Edits to a minibinder against quinol monooxygenase YgiN

Target, YgiN from Bacteroidota: MKAVKVTYTVAREFAEKNNQNIQAFLEEVKAIGDHGMRYHVFLAEDGKTFTHLSIYNNDASQKRFLALKTFLTFQQQRDENLESEPRIEALNLLHTSHAVFN

Starting binder: SYEEFLEELERVEDNPREVRKVLPEFLMKIIEAEEKGELEKKYGITVDEFLDEQEDYVERHMQ

Computed backbone of the complex, before any changes:
Amino acid sequence: MKAVKVTYTVAREFAEKNNQNIQAFLEEVKAIGDHGMRYHVFLAEDGKTFTHLSIYNNDASQKRFLALKTFLTFQQQRDENLESEPRIEALNLLHTSHAVFN
Amino acid sequence: SYEEFLEELERVEDNPREVRKVLPEFLMKIIEAEEKGELEKKYGITVDEFLDEQEDYVERHMQ
């Protein structure tokens, strides 16, 4: 089981498009069913700093997600509109109130 | 080709911004070739092989 936290800030004028691109890749994930991942996106009060928190049941589930064309499109457009470098943190899941996977 | 990608990656490996361009651009090409039913390994590598061989770069840059 793997967890990743990504934090980044985009240009303010891009924030809405970034949100739309995130919605698009999550809609693709939902359409193809449960791929052994849980994915959460948060927006800070500044309206332009995003945090993605993801949990994958294994490496294969993570790799399948990273190869989605909608995710790659999101990533390319985000990276053209960054105010700062993304911070990527690999995390260990220690505790949950409910099972993450069934 | 995968050899050309490796040469480009080596040239930009110390520049995270350029690595984030090179990795997904090449991966997208492989994905599109496989979707079209083109010859296996048209670019010299499959999607699964690329993700395995470049795992370290993918984990550090493509999240």

The site is a helical face of the target, from Gln62 to Asp79, with an adjoining loop carrying Glu85 and strands carrying Lys2, Val4 and Ile88. The binder meets it with helix 2, helix 4 and its C-terminal tail. All structures and binding changes here are computed, and none has been measured. Each mutant is compared with the parent sequence, the best design so far. Edited residues are the binder's, and their partners are marked as the target's.

Mutant 1. Glu32→Asn in helix 2 and Gln63→Glu in the tail are predicted to weaken binding greatly. No reliable complex emerges. Glu32 only grazes target Lys69, whereas Gln63 rests on target Val4 and Ile88 and hydrogen-bonds to target Gln62. A charge beside that nonpolar patch may be costly, though the edits are not separated.

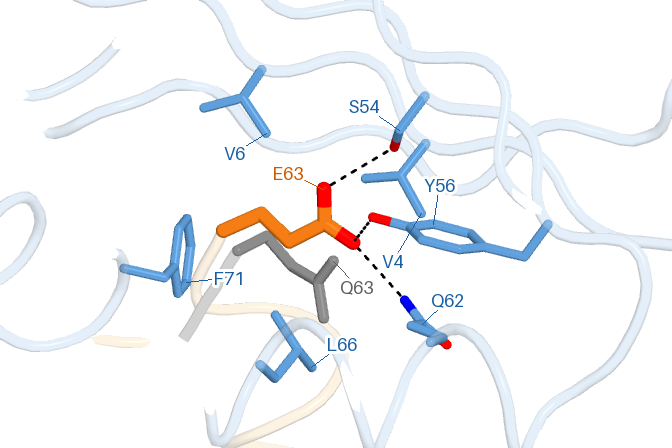
Gln63→Glu near target Val4, Gln62 and Leu66, with the old side chain gray, the new one orange and target residues blue. Only one of the repeated predictions is pictured each time, with dashes for its possible hydrogen bonds; the text counts only contacts that most of the models share.

Mutant 2. With Met28→Ser in helix 2 and Glu55→Tyr in helix 4, computed binding goes down. Tyr55 removes a like-charge pairing with target Asp59 and hydrogen-bonds to target Lys2 and Gln62. However, Met28 covers target Lys69 and Leu72, and the short serine scarcely reaches Leu72. The lost nonpolar contact may outweigh the gains.

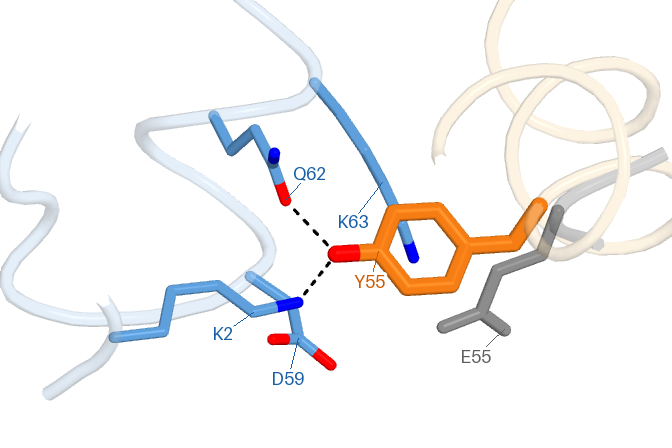
Glu55→Tyr with target Lys2, Asp59, Gln62 and Lys63.

Mutant 3. Arg20→Val and Glu25→Leu, both in helix 2, are expected to hurt badly. The binder finds no dependable placement. Glu25 hardly meets target Gln76, but Arg20 forms salt bridges with target Asp79 and Glu85 and lies against target Pro86. Valine lacks both the reach and the charge, making it the likelier cause.

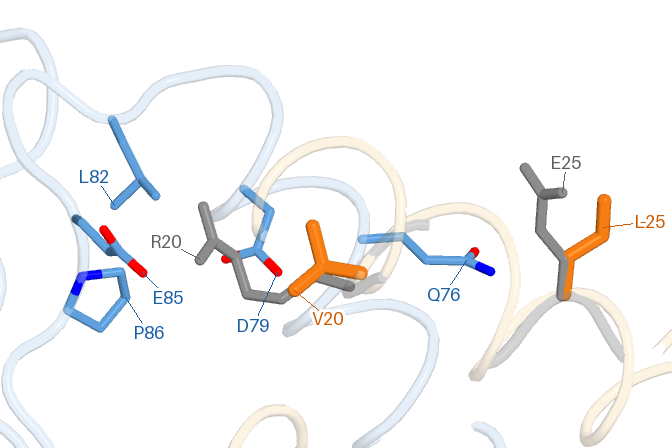
Arg20→Val and Glu25→Leu with target Gln76, Asp79, Glu85 and Pro86.

Mutant 4. Glu55→Tyr and Glu59→Asp in helix 4 leave predicted affinity about level. Tyr55 again makes several contacts, and Asp59 keeps the salt bridge to target Lys2. Both hydrogen-bond to target Gln62, while binder Gln63 stops doing so, perhaps an even trade. Tyrosine's tolerance here points toward Ser28 as the problem in mutant 2.

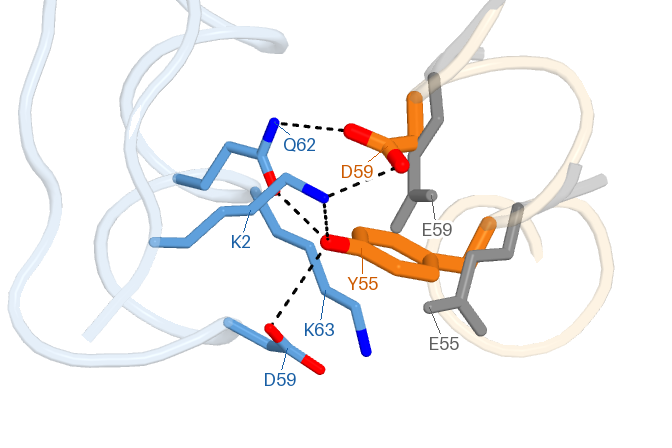
Glu55→Tyr and Glu59→Asp with target Lys2, Asp59, Gln62 and Lys63.

Mutant 5. Pro24→Ile in helix 2 and Lys42→Glu in helix 3 are predicted to improve binding. Proline contacts only target Gln76, while isoleucine also reaches target Leu72 and Gln75. Binder Arg17 gains contacts around target Leu82, though the tail loses some. Position 42 makes no lasting contact, so added packing at 24 is the plausible, unisolated explanation. Both edits enter the parent sequence.

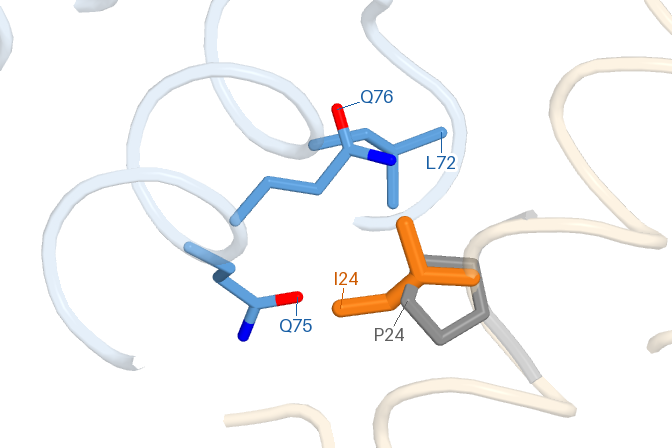
Pro24→Ile with target Leu72, Gln75 and Gln76.

Mutant 6. With Leu51→Phe and His61→Met in helix 4, computed binding goes up. Leucine lies against target Lys63 alone, and the larger ring extends to target Leu66 and Ala67. Position 61 just brushes target Ile88 either way, so the gain probably comes from covering more nonpolar surface at 51. This mutant becomes the parent sequence.

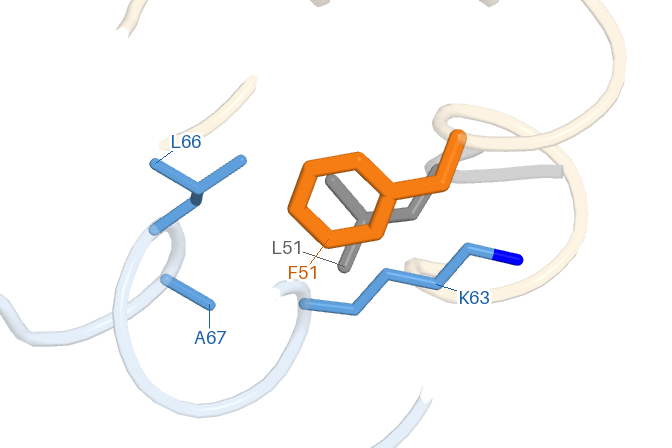
Leu51→Phe with target Lys63, Leu66 and Ala67.

Mutant 7. Glu25→Asn and Glu59→Gln make little difference to computed binding. Asn25 adds a hydrogen bond to target Gln76, which may merely replace one to water. Glu59 now only skims target Lys2 and Ile88, as does glutamine. The parent sequence stays.

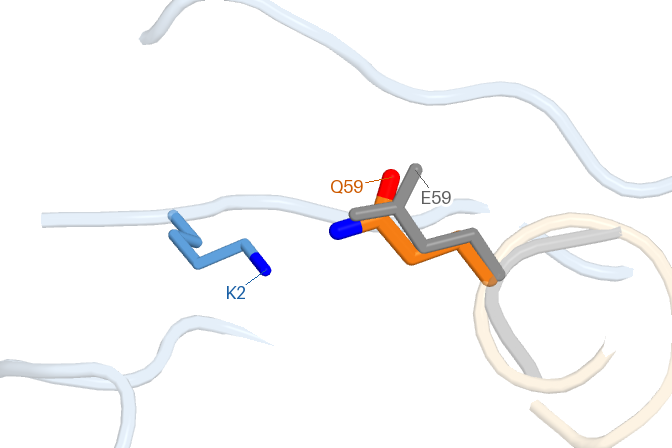
Glu59→Gln with target Lys2.

Mutant 8. Predicted affinity is far lower with Arg20→Met and Glu35→Gln in helix 2. Methionine is long but uncharged, and loses the bridges to target Asp79 and Glu85 along with the packing on target Pro86. Gln35 reduces a salt bridge with target Lys69 to a hydrogen bond. Both losses of charge pairing could contribute.

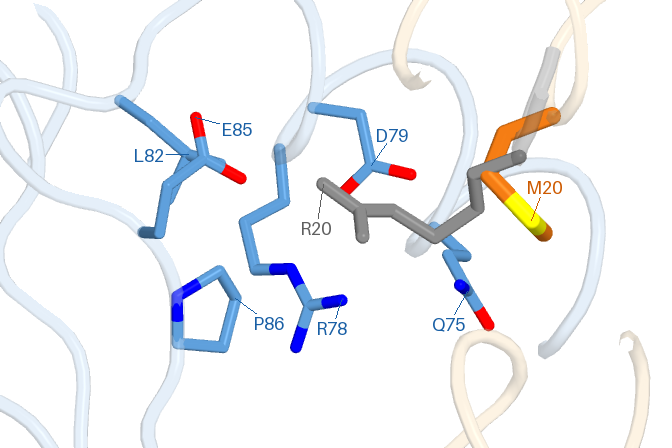
Arg20→Met with target Gln75, Asp79, Glu85 and Pro86.

Mutant 9. Ile31→Val in helix 2 and Gln63→Phe are expected neither to help nor to hurt. Valine retains contact with target Ala67 and Lys69. Phe63 spreads from target Val4 and Ile88 onto target Tyr56 and Leu66, but gives up the hydrogen bond to target Gln62, which may offset the extra packing.

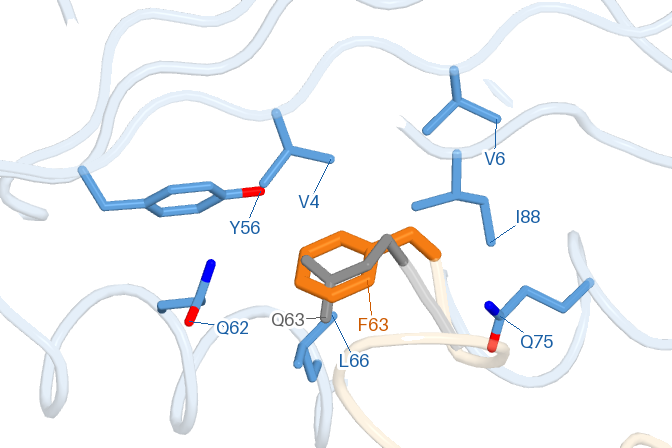
Gln63→Phe with target Val4, Tyr56, Gln62, Leu66 and Ile88.

Mutant 10. Computed binding holds steady with Glu32→Asp and Gln63→Leu. Asp32 gains a salt bridge to target Lys69, and Leu63 exchanges the hydrogen bond to target Gln62 for contact with target Leu66. Position 63 seems to accept varied uncharged side chains, consistent with charge being the trouble in mutant 1.

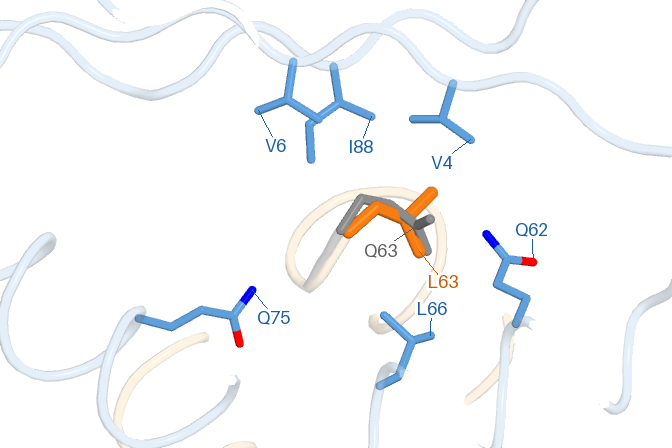
Gln63→Leu with target Val4, Gln62, Leu66 and Ile88.

Mutant 11. Phe51→Asp and Val58→Ser in helix 4 are predicted to impair binding severely. The modelled complex is too uncertain to read. In the parent sequence, Val58 has only glancing contact with target Leu66, while Phe51 covers target Lys63, Leu66 and Ala67. A small charged group probably cannot replace that ring.

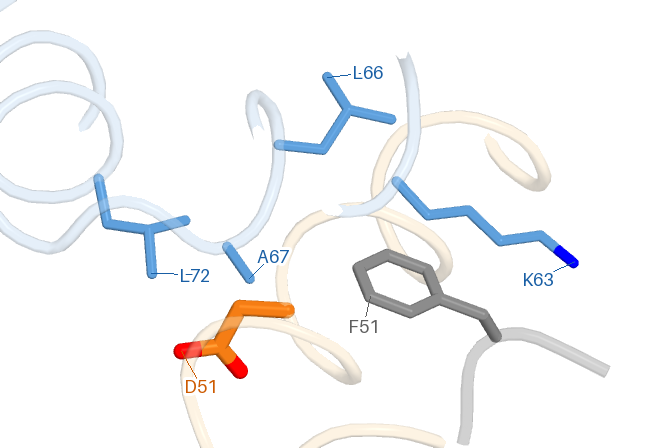
Phe51→Asp laid onto the parent sequence's pose, with target Lys63, Leu66, Ala67 and Leu72.

Mutant 12. With Arg17→Tyr in helix 2 and Glu59→His, predicted affinity is essentially unchanged. Arg17 bridges to target Glu85 and hydrogen-bonds to the backbone of target Leu82. Tyrosine instead leans on target Asp79 and hydrogen-bonds to target Glu80, apparently a fair substitute. His59 remains peripheral.

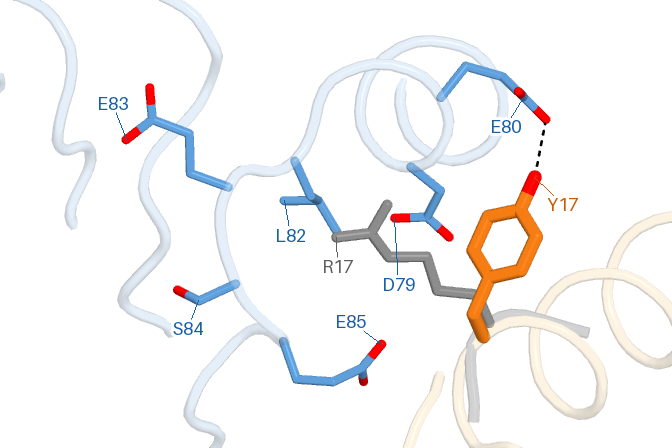
Arg17→Tyr with target Asp79, Glu80, Leu82 and Glu85.

Mutant 13. Arg17→Asp and Val58→Met are predicted to weaken binding. Asp17 puts a negative charge near target Glu85, and Met58 loses even the light contact with target Leu66. Since uncharged tyrosine is tolerated at 17, repulsion without replacement contacts is a better explanation than losing the positive charge alone.

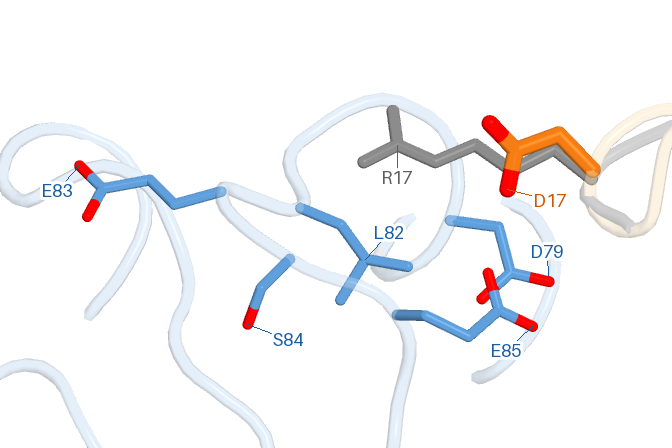
Arg17→Asp with target Asp79, Leu82, Glu83 and Glu85.

Mutant 14. Computed binding goes down sharply with Pro16→Arg and Arg20→Ile in helix 2. Arg16 keeps proline's contact with target Glu85 and adds a salt bridge, but Ile20 loses both of arginine's bridges and hardly reaches target Asp79. A nearby arginine does not appear to stand in for Arg20.

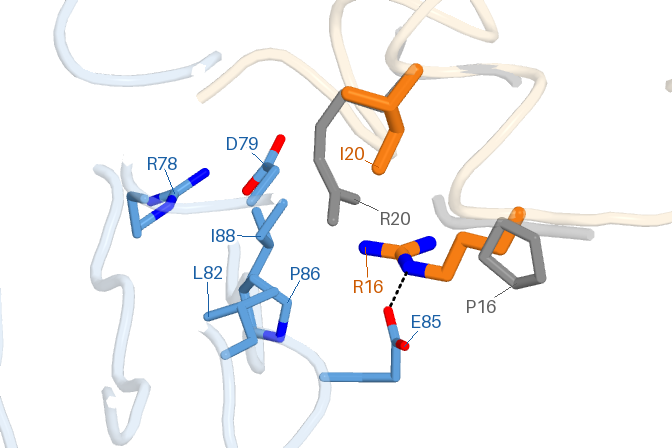
Arg20→Ile and Pro16→Arg with target Asp79, Glu85 and Pro86.

Mutant 15. Pro16→Ala and Leu27→Asp in helix 2 are expected to hurt greatly. No credible binding arrangement results. In the parent sequence, Pro16 rests on target Glu85 and Leu27 on target Leu72. Forcing a carboxylate against that leucine is the more likely penalty, though alanine is not tested alone.

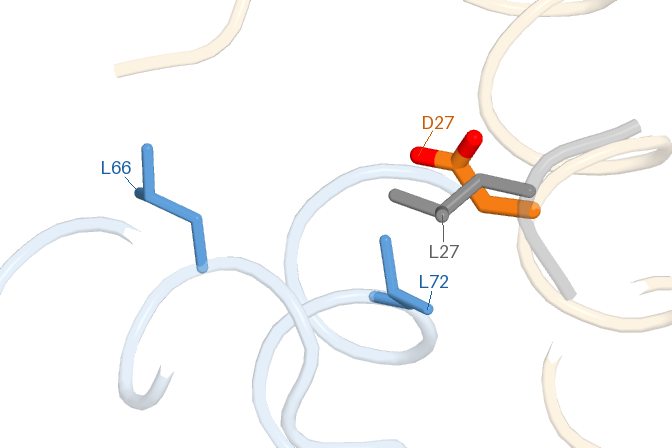
Leu27→Asp with target Leu66 and Leu72.

Mutant 16. Asp14→Glu, in the loop before helix 2, and Glu59→Gln have no clear effect on computed binding. Neither side chain at 14 engages the target consistently, and Gln59 stays at the fringe near target Lys2, so little changes at the interface.

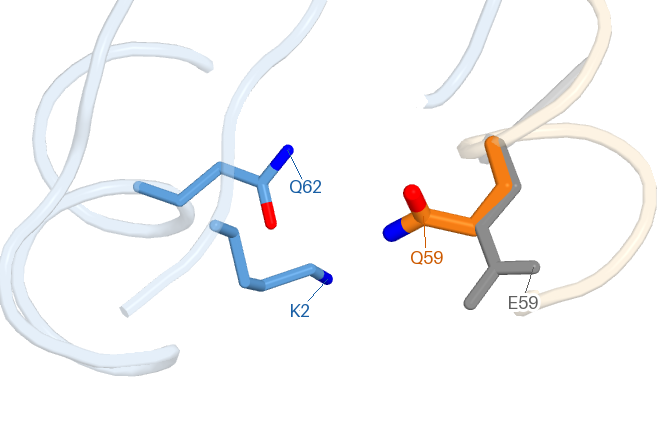
Glu59→Gln with target Lys2 and Gln62.

Mutant 17. With Ile31→Trp and Phe51→His, predicted affinity is much lower. Trp31 replaces packing against target Ala67 with a hydrogen bond to its backbone. The more polar His51 keeps target Leu66 and Ala67 but loses target Lys63, and binder Ile24 slips off target Leu72. Bulk at 31, polarity at 51 or both may disturb the fit.

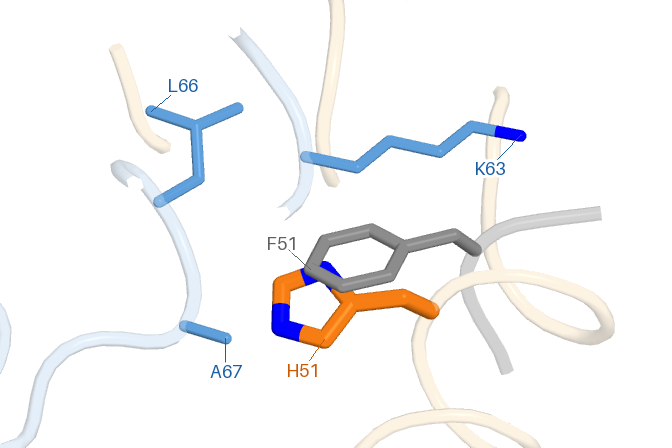
Phe51→His with target Lys63, Leu66 and Ala67.

The best design is mutant 6, carrying Pro24→Ile, Lys42→Glu, Leu51→Phe and His61→Met. Its predicted affinity is far higher than the starting binder's, and its interface is modelled with confidence.

Final binder: SYEEFLEELERVEDNPREVRKVLIEFLMKIIEAEEKGELEKEYGITVDEFFDEQEDYVERMMQ

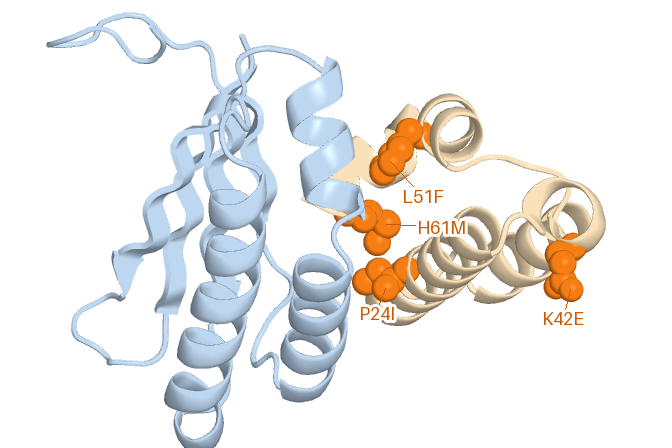
The final complex, with the target pale blue, the binder pale orange and side chains that differ from the start as orange spheres.

The predictions favor a nonpolar center flanked by charge pairs, although paired edits make each position's role an inference. Binder Ile24, Leu27 and Met28 cover target Leu72, Phe51 covers target Leu66 and Ala67, and a modest branched residue at 31 sits against target Ala67 and Lys69. At one end, binder Arg20 pairs with target Asp79 and Glu85, and every mutant replacing it is predicted to bind far more weakly. Position 17 accepts arginine or tyrosine. Binder Glu35 and Asp52 pair with target Lys69 and Lys63, while position 63 suits an uncharged residue against target Val4 and Ile88.

The predictions argue against acids at binder positions 17, 27, 51 and 63, a small polar residue at 28, and tryptophan at 31 together with histidine at 51. Extra polar contacts at 25, 32, 55 and 59 bring no evident computed gain.